Replacements in a minibinder against a cupin domain-containing protein

The target is a cupin domain-containing protein from Gammaproteobacteria, possibly just one domain of it.

Target sequence: MPVKHIFSFDSLQNQAGQSVTAPAEVMLGGNPVTTDWPAFDSADGRVSIGIWESEEYHKIKQHPNEMEYCYILEGTVRISDKEGNSQEFSQGQAFIVQPGFDGVWESLGKVRKHYIICQCN

Starting binder sequence: SNRERFERLLDEHFSPETAREIKRFVRRLLRQGGLTPQEAVAGLLRVLRAAAARDGIPSDVFAEIGMAAYFMVKRYYDELERAAQ

Predicted complex (target, then binder):
């Protein structure tokens, strides 16, 4: 029997997930259709937690007022800023997109991650 | 500079005529009043997508060109905003 007020991510593994299509205005290449498995959404809408998965995917990413914690479960992500800096993160690595980030997210082939998104305004 | 990188990518991957047309479009786009940065990016990406489809630009190459275009436009508007303060 599940423990009260505990939600296991294992319960998401058998679900099809929700298709989300990125707007053309932010897409730079790849497949704009991604898959989301929401695990938790706070009642005030300020916290979202789940699993996300994409194929090859290159998009403009702007986080003026939110932070995002990403833990990479599979694949490689490249994060780039307007100054020409970039970093790559692969399976088992984690990073935080801090409020004010303006740059580009690139899934270099298939990527799956845990995410926590918090509004910071 | 972000503009120089963008123009180098255009010259590398498009015909000289197409690259010249895109550069001309960029000059008009960025000097046009009344656009938000989002509108400018959307307009430029639309022109780039059409040109890339015509010239058969591979998707990974297009992503690089689009990223350079985004960063060039963003830098331009950031400079305008800073100059207005």
């Amino acid at each position: 029997m599940p423990v009260k007020h505990i939600f296991s991510f294992d319960s998401l593994q058998n679900q099809a997930g929700q298709s989300v299509t990125a707007p053309a205005e932010v897409m730079l290449g790849g497949n704009p259709v991604t898959t989301d498995w929401p695990a938790f959404d706070s009642a005030d809408g300020r916290v979202s937690i789940g699993i996300w998965e994409s194929e090859e995917y290159h998009k403009i990413k702007q986080h003026p007022n939110e932070m995002e914690y990403c833990y990479i479960l599979e694949g490689t992500v490249r994060i780039s800023d307007k100054e020409g800096n970039s970093q790559e993160f692969s399976q088992g690595q984690a990073f935080i997109v801090q409020p004010g980030f303006d740059g580009v997210w690139e899934s270099l082939g298939k990527v799956r991650k845990h995410y926590i998104i918090c509004q910071c305004n | 500079s972000n503009r120089e990188r963008f123009e180098r990518l255009l010259d590398e991957h498009f015909s000289p005529e197409t690259a010249r047309e895109i550069k001309r479009f960029v000059r008009r786009l960025l000097r046009q009043g009344g656009l938000t940065p989002q509108e400018a990016v959307a307009g430029l990406l639309r022109v780039l997508r059409a040109a890339a489809a015509r010239d058969g630009i591979p998707s990974d190459v297009f992503a690089e060109i689009g990223m350079a275009a985004y960063f060039m436009v963003k830098r331009y508007y950031d400079e305008l905003e800073r100059a207005a303060q």

The structures and outcomes described here are all computed predictions, untested by experiment.

1. Q: How does R49I/A63I compare with the starting binder, the first parent? A: It is predicted to underperform, so the parent stays. Isoleucine replaces a charged arginine in binder helix 3 and a small alanine in helix 4. Neither design can be placed reliably on the target, so contacts cannot explain the decline.

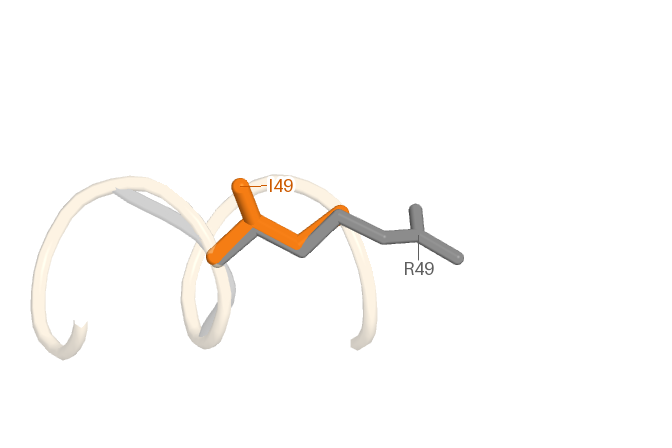
R49I is shown with no target residue close enough to draw; in close-ups, old side chains are gray, new ones orange and target residues blue. Throughout, dashed lines are the polar contacts of just the one model drawn; the text follows the consensus of the predictions, so the two can differ.

2. Q: Would V41K/R49E be expected to disrupt binding? A: Yes, predicted binding weakens, and the mutant is dropped. In binder helix 3, a hydrophobic valine becomes a positive lysine and the charge at position 49 reverses. With no dependable pose before or after, the cause is unclear.

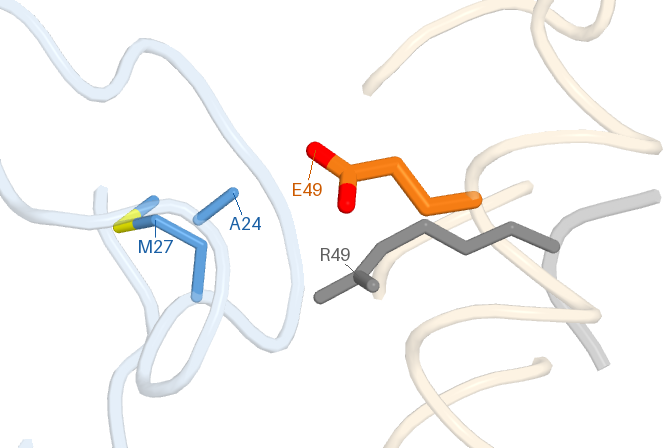
R49E is shown with target A24 and M27.

3. Q: Does V41T/M67D make a better or a worse predicted binder? A: A worse one, so the start remains the parent. Both replacements trade hydrophobic side chains for polar ones, in binder helices 3 and 4. That could remove useful nonpolar surface, but the placement is still too uncertain to tell.

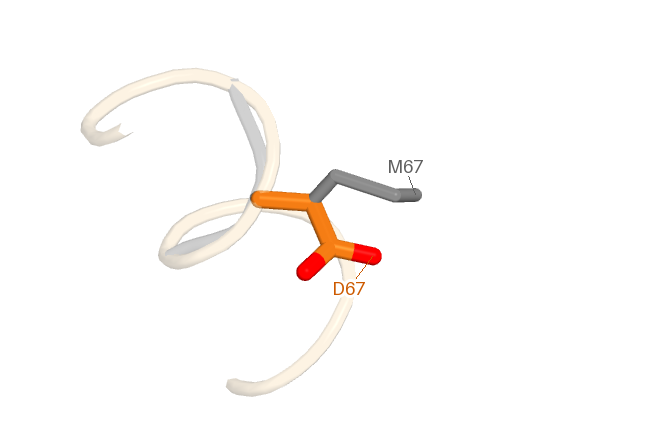
M67D is shown, with no target residue near enough to draw.

4. Q: Is predicted binding preserved in the N2F/A63I mutant? A: Preserved and greatly improved, making this the new parent. The binder now takes a well-defined pose. Its F2, in helix 1, rests against the target loop residues K82 and E83 and the adjoining G84, while I63, in helix 4, meets target G29 and H58. The larger hydrophobic side chains plausibly anchor separate patches. Neither earns the credit alone, since A63I also appears in unsuccessful mutant 1 and N2F is not tested separately.

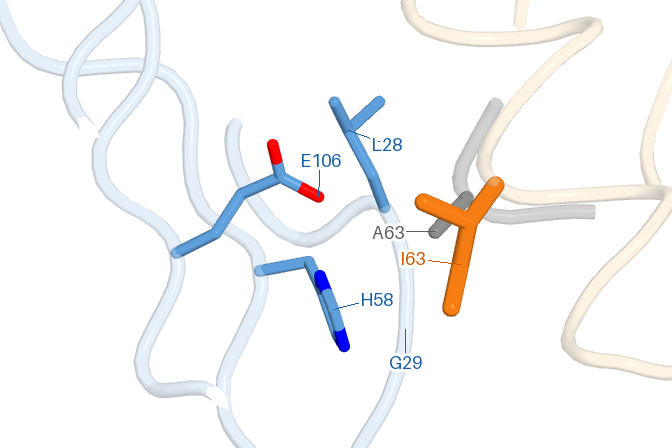
A63I is shown with target L28, G29, H58 and E106.

5. Q: Which is predicted to bind more strongly, G43E/K74R or the parent? A: The mutant appears stronger in the model and becomes the parent. Binder position 43, in helix 3, has no lasting target contact either way. In helix 4, R74 keeps the lysine's salt bridge to target D102 and also packs against that residue, though it lies near the like charge of target K82. Binder R75 gains a hydrogen bond to the target K82 backbone, while binder F2 leaves target E83. Arginine's broad, flat end may suit D102, but replacing glycine could also steady helix 3.

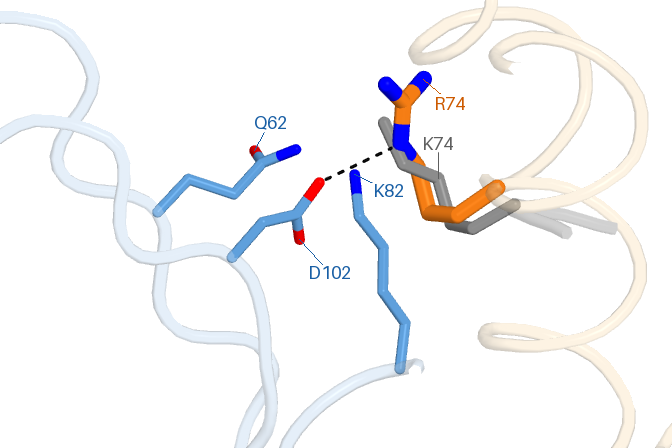
K74R is shown with target Q62, K82 and D102.

6. Q: What's the verdict on L45Y/F71M? A: Unfavourable, with far weaker predicted binding, so the parent stands. In the parent, L45 in helix 3 touches target L28, and F71 in helix 4 lies across target S80, D81, K82, G103 and V104. The mutant has no reliable pose. Flexible methionine may cover that patch less well than a flat ring, or tyrosine may crowd target L28.

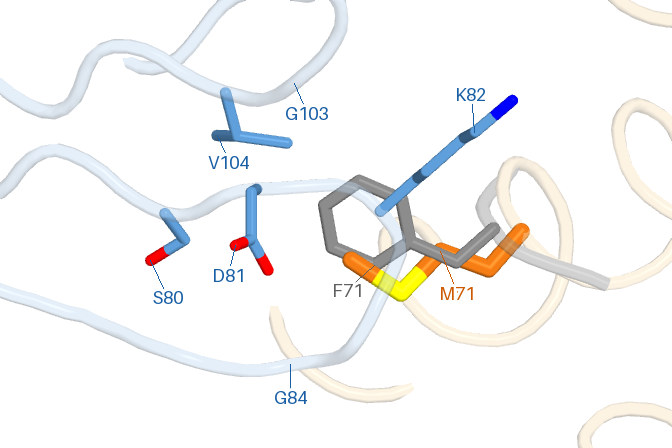
F71M is shown with target S80, D81, K82, G84, G103 and V104.

7. Q: How does F71Y/R75Q perform against the parent? A: It is predicted to underperform and is set aside. Binder Y71 hydrogen-bonds to target D102 and the G103 backbone and still touches K82, but gives up S80, D81 and V104. In binder helix 4, Q75 loses the arginine's salt bridge to target E83 and its bond to the K82 backbone. The pose shifts, bringing binder Q38 and V41 onto target E25 while parting binder R49 from target A24 and binder I63 from target G29. The new contacts apparently do not repay the losses.

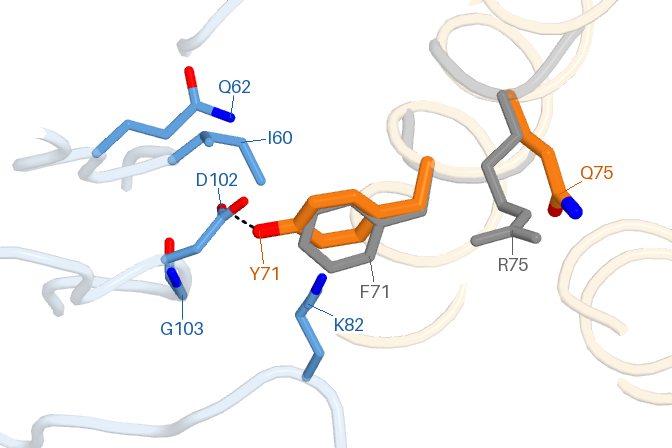
F71Y/R75Q is shown with target I60, Q62, K82, D102 and G103.

8. Q: Would R20E/I22V be expected to disrupt binding? A: No, predicted binding looks undisturbed, and the parent is retained. Neither position, both in binder helix 2, makes a lasting target contact before or after. That probably explains why a charge reversal and a shorter hydrophobic side chain matter so little.

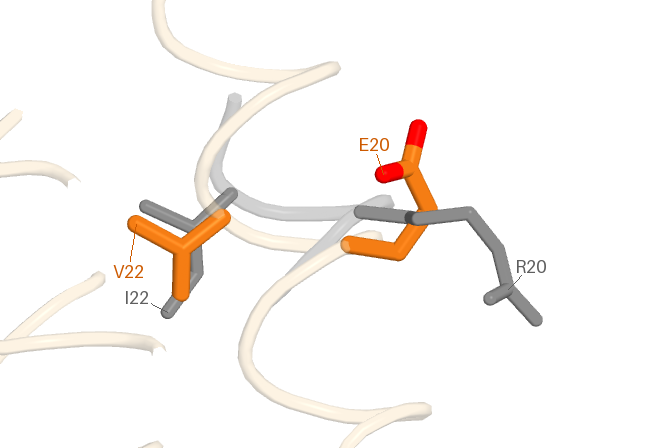
R20E/I22V is shown, with no target residue within drawing range.

9. Q: Does Q38F/R75K give a better or a worse predicted binder? A: A far worse one, which is discarded. In binder helix 3, Q38 only grazes target Q62, whereas F38 rests on target V26. Binder K75 keeps the salt bridge to target E83 but lacks the bond to the K82 backbone. Binder Y70 trades its hydrogen bond to target Q62 for contacts with G103 and V104, and binder F2 leaves target K82. Charge alone may be insufficient at position 75, though the new ring could equally be responsible.

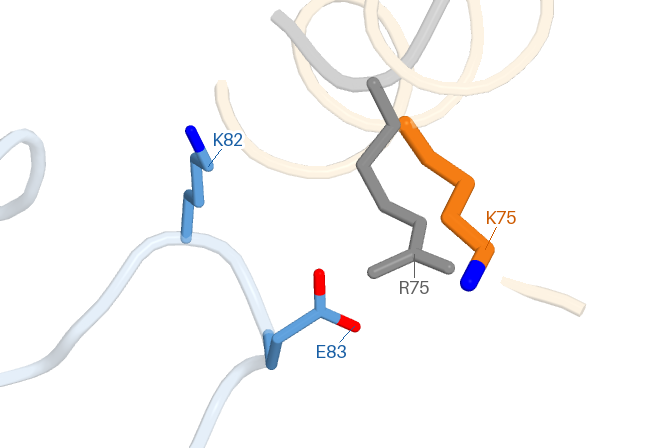
R75K is shown with target K82 and E83.

10. Q: Is predicted binding preserved in I63H/D78Y? A: No, it is sharply reduced, and the parent stays. In the parent's helix 4, I63 sits against target G29 and H58, and D78 forms a salt bridge with target K82. The mutant cannot be placed with confidence. Histidine is more polar than isoleucine, and tyrosine cannot supply the negative charge, so either change could unseat the helix.

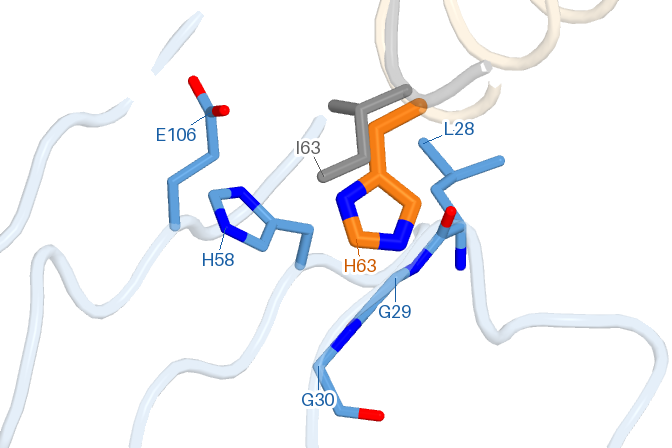
I63H is shown overlaid with target L28, G29, G30, H58 and E106.

11. Q: Which has the stronger predicted binding, R49V/F71L or the parent? A: The parent, by a wide margin, so it is kept. Its R49 hydrogen-bonds to the backbone of target A24 and M27, which a valine side chain cannot do. Leucine at binder position 71 stays hydrophobic but lacks the ring that spans target S80 to K82, G103 and V104. Either loss might explain why no clear pose emerges.

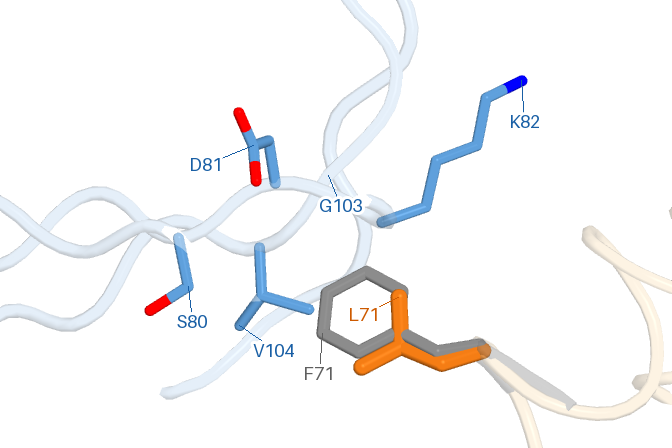
F71L is shown overlaid with target S80, D81, K82, G103 and V104.

12. Q: How does R49I/F71Y measure up to the parent? A: It is predicted to underperform badly and is dropped. Isoleucine cannot make the arginine's bonds to the target backbone, tyrosine adds a hydroxyl to a closely packed ring, and the pose becomes uncertain. Mutant 7 also carries F71Y but keeps a pose and declines less, which suggests that R49I costs more than R75Q in this setting.

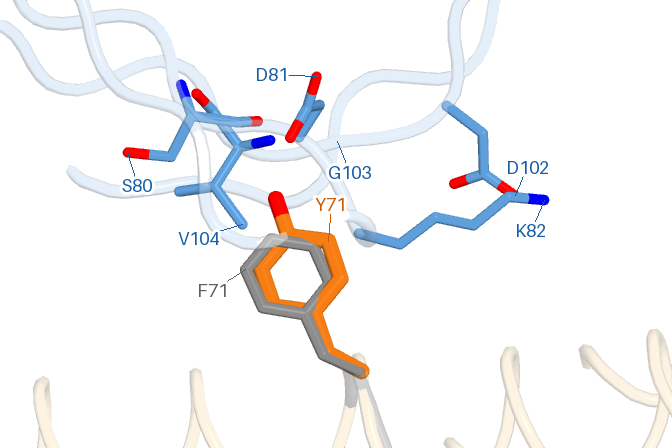
F71Y is shown overlaid with target S80, D81, K82, D102, G103 and V104.

13. Q: Would I63L/R75H be expected to disrupt binding? A: Yes, modelled binding is severely disrupted, and the parent remains. Binder L63 still meets target H58 but touches L28 instead of G29. Binder H75 has no lasting contact, forfeiting the arginine's links to target K82 and E83. Binder F2 and M67 also come off target K82 and V104, respectively. Histidine is probably too short and too weakly charged for its site, while leucine's different branching may alter the fit.

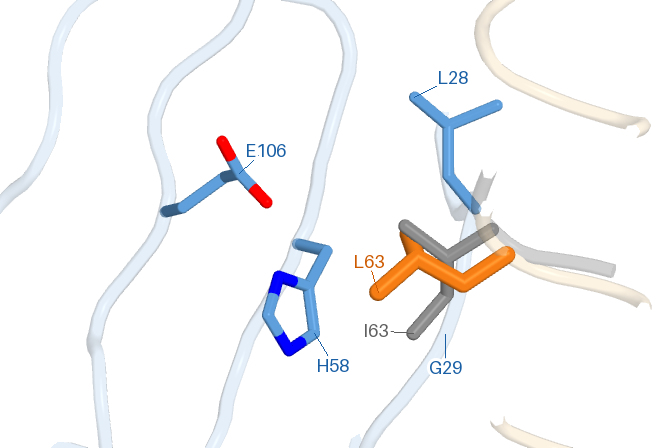
I63L is shown with target L28, G29, H58 and E106.

14. Q: Is L45W/G66M predicted to be a better or a worse binder? A: A much worse binder, so neither replacement is kept. Binder W45 reaches target E25 and M27 as well as the leucine's partner, L28. In binder helix 4, M66 presses against target L28, which glycine hardly reaches. Meanwhile binder R49 loses its bond to target A24, and binder M67 leaves target L28 and E106. The added bulk may make its contacts by displacing more useful ones.

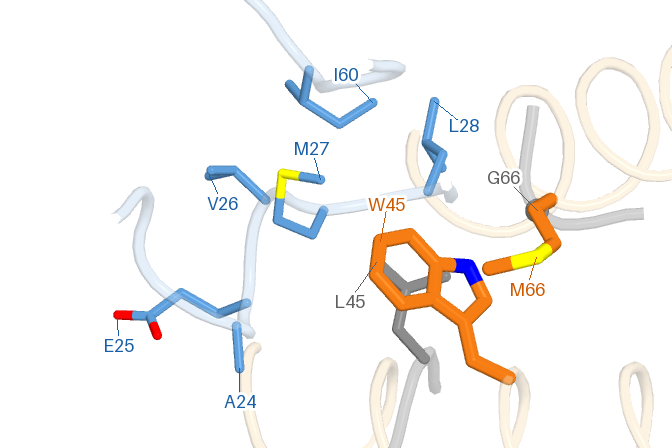
L45W/G66M is shown with target A24, E25, V26, M27, L28 and I60.

15. Q: Does F2L/R49W preserve predicted binding? A: No, it is greatly reduced, and the parent carries on. The parent's F2 leans on target K82 and its R49 bonds to the backbone of target A24 and M27, whereas the mutant has no trustworthy placement. Rigid tryptophan probably cannot mimic arginine's flexible reach, and leucine offers less surface than phenylalanine.

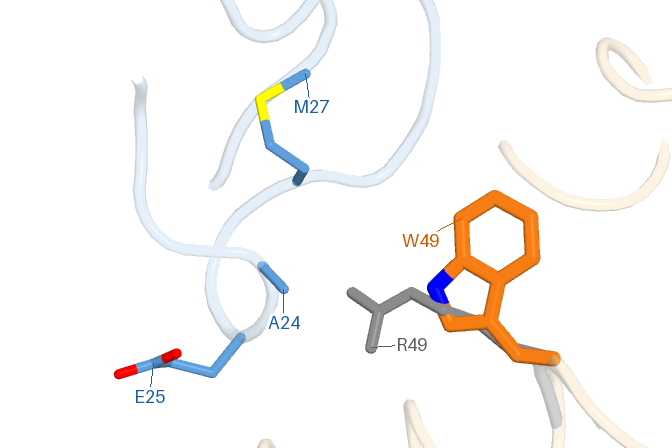
R49W is shown overlaid with target A24, E25 and M27.

16. Q: Which is expected to bind more strongly, R74N/R75Y or the parent? A: The parent is predicted to be stronger and keeps its place. Binder N74 touches target K82 but loses the salt bridge to D102, and Y75 holds none of the arginine's contacts with target K82 and E83. Binder F2 slides from target K82 to E83, and binder Y70 exchanges its bond to target Q62 for one to the D102 backbone. Removing the like charge near target K82 seems not to compensate for the lost salt bridges.

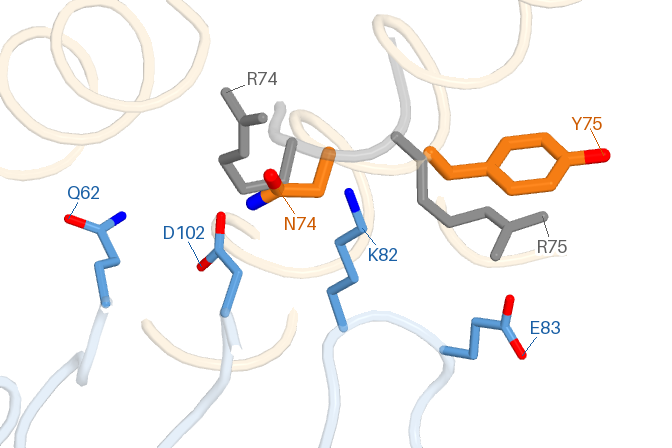
R74N/R75Y is shown with target Q62, K82, E83 and D102.

17. Q: What's the verdict on I63A/R74H? A: Strongly unfavourable, with much weaker predicted binding, so the parent stays. Binder A63 only brushes target L28 and G29, where isoleucine sits against G29 and H58. Binder H74 touches target K82 but makes no salt bridge to D102. As in mutant 16, binder F2 leaves target K82 and binder Y70 loses its bond to target Q62. Lost packing and lost charge pairing may both contribute.

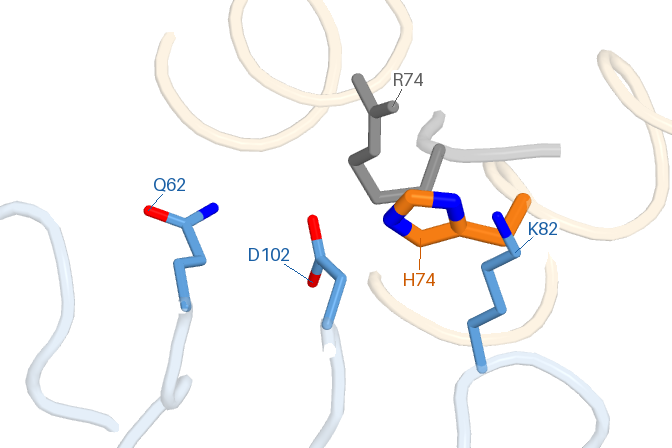
R74H is shown with target Q62, K82 and D102.

18. Q: What is the verdict on F2S/R49L? A: Unfavourable, as computed binding falls steeply, and the mutant is dropped. No dependable pose remains. Small, polar serine seems a poor substitute for the ring against target K82, and leucine's side chain cannot hydrogen-bond to target A24 or M27. Every replacement of binder R49 so far accompanies a decline, although always alongside another change.

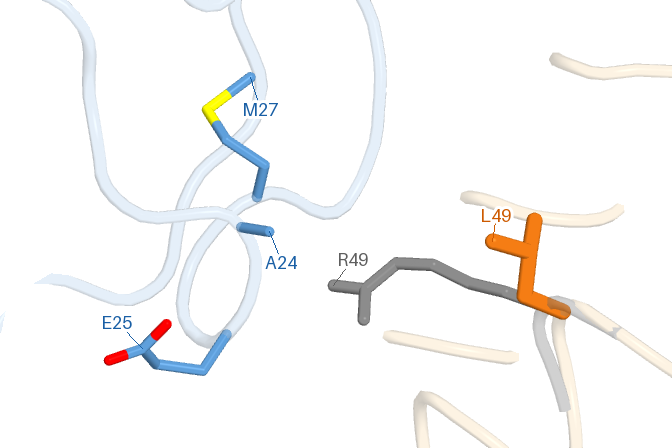
R49L is shown overlaid with target A24, E25 and M27.

19. Q: How does F6L/D60S compare with the parent? A: It is predicted to outperform the parent and replaces it. Neither binder position 6, in helix 1, nor position 60, in helix 4, makes lasting contact with the target before or after. Elsewhere, binder R75 gains packing against target K82, and binder M67 leaves target L28. The contacts do not clearly explain the gain, which may be indirect. That M67 contact also disappears in several weaker mutants, but its loss here suggests it is dispensable.

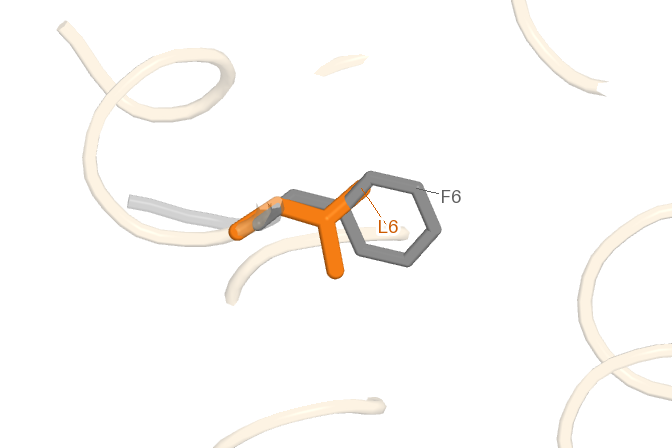
F6L is shown, with no target residue close enough to draw.

The best design overall is mutant 19, which carries N2F/F6L/G43E/D60S/A63I/K74R. It is predicted to bind far better than the start, with a confidently modelled interface.

Final binder sequence: SFRERLERLLDEHFSPETAREIKRFVRRLLRQGGLTPQEAVAELLRVLRAAAARDGIPSSVFIEIGMAAYFMVRRYYDELERAAQ

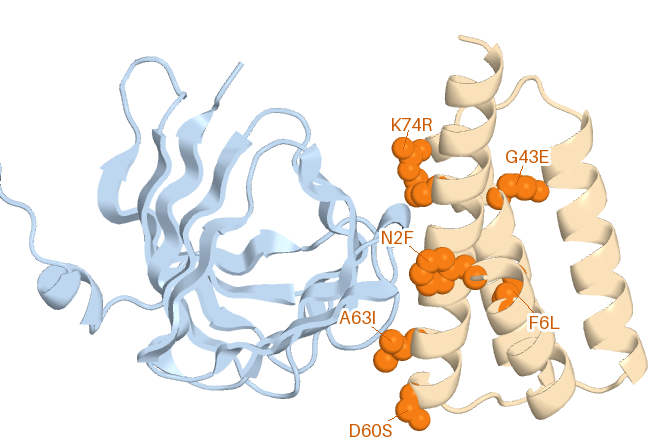
The final complex is shown with the target pale blue, the binder pale orange and the side chains that differ from the start as orange spheres.

The predictions favour a binder whose helix 4 combines close hydrophobic packing with matched charges. Isoleucine at 63 fits against target G29 and H58, methionine at 67 against target V104 and E106, and phenylalanine at 71 across target S80 to K82, G103 and V104. Binder Y70, never itself replaced, packs against target I60 and D102 and hydrogen-bonds to Q62 and D102. Arginines at 74 and 75 pair with target D102 and E83, with R75 also reaching the K82 backbone, and aspartate at 78 pairs with target K82.

Outside that helix, the predictions favour phenylalanine at binder position 2 against target K82 and G84, leucine at 45 against target L28, and arginine at 49 to hydrogen-bond to the backbone of target A24 and M27.

They disfavour giving up the arginines at binder positions 49, 74 or 75, adding bulk at 45 and 66 together, and replacing F2, I63 or F71, even with similar residues. Because every mutant pairs two replacements, these preferences for individual positions remain inferences.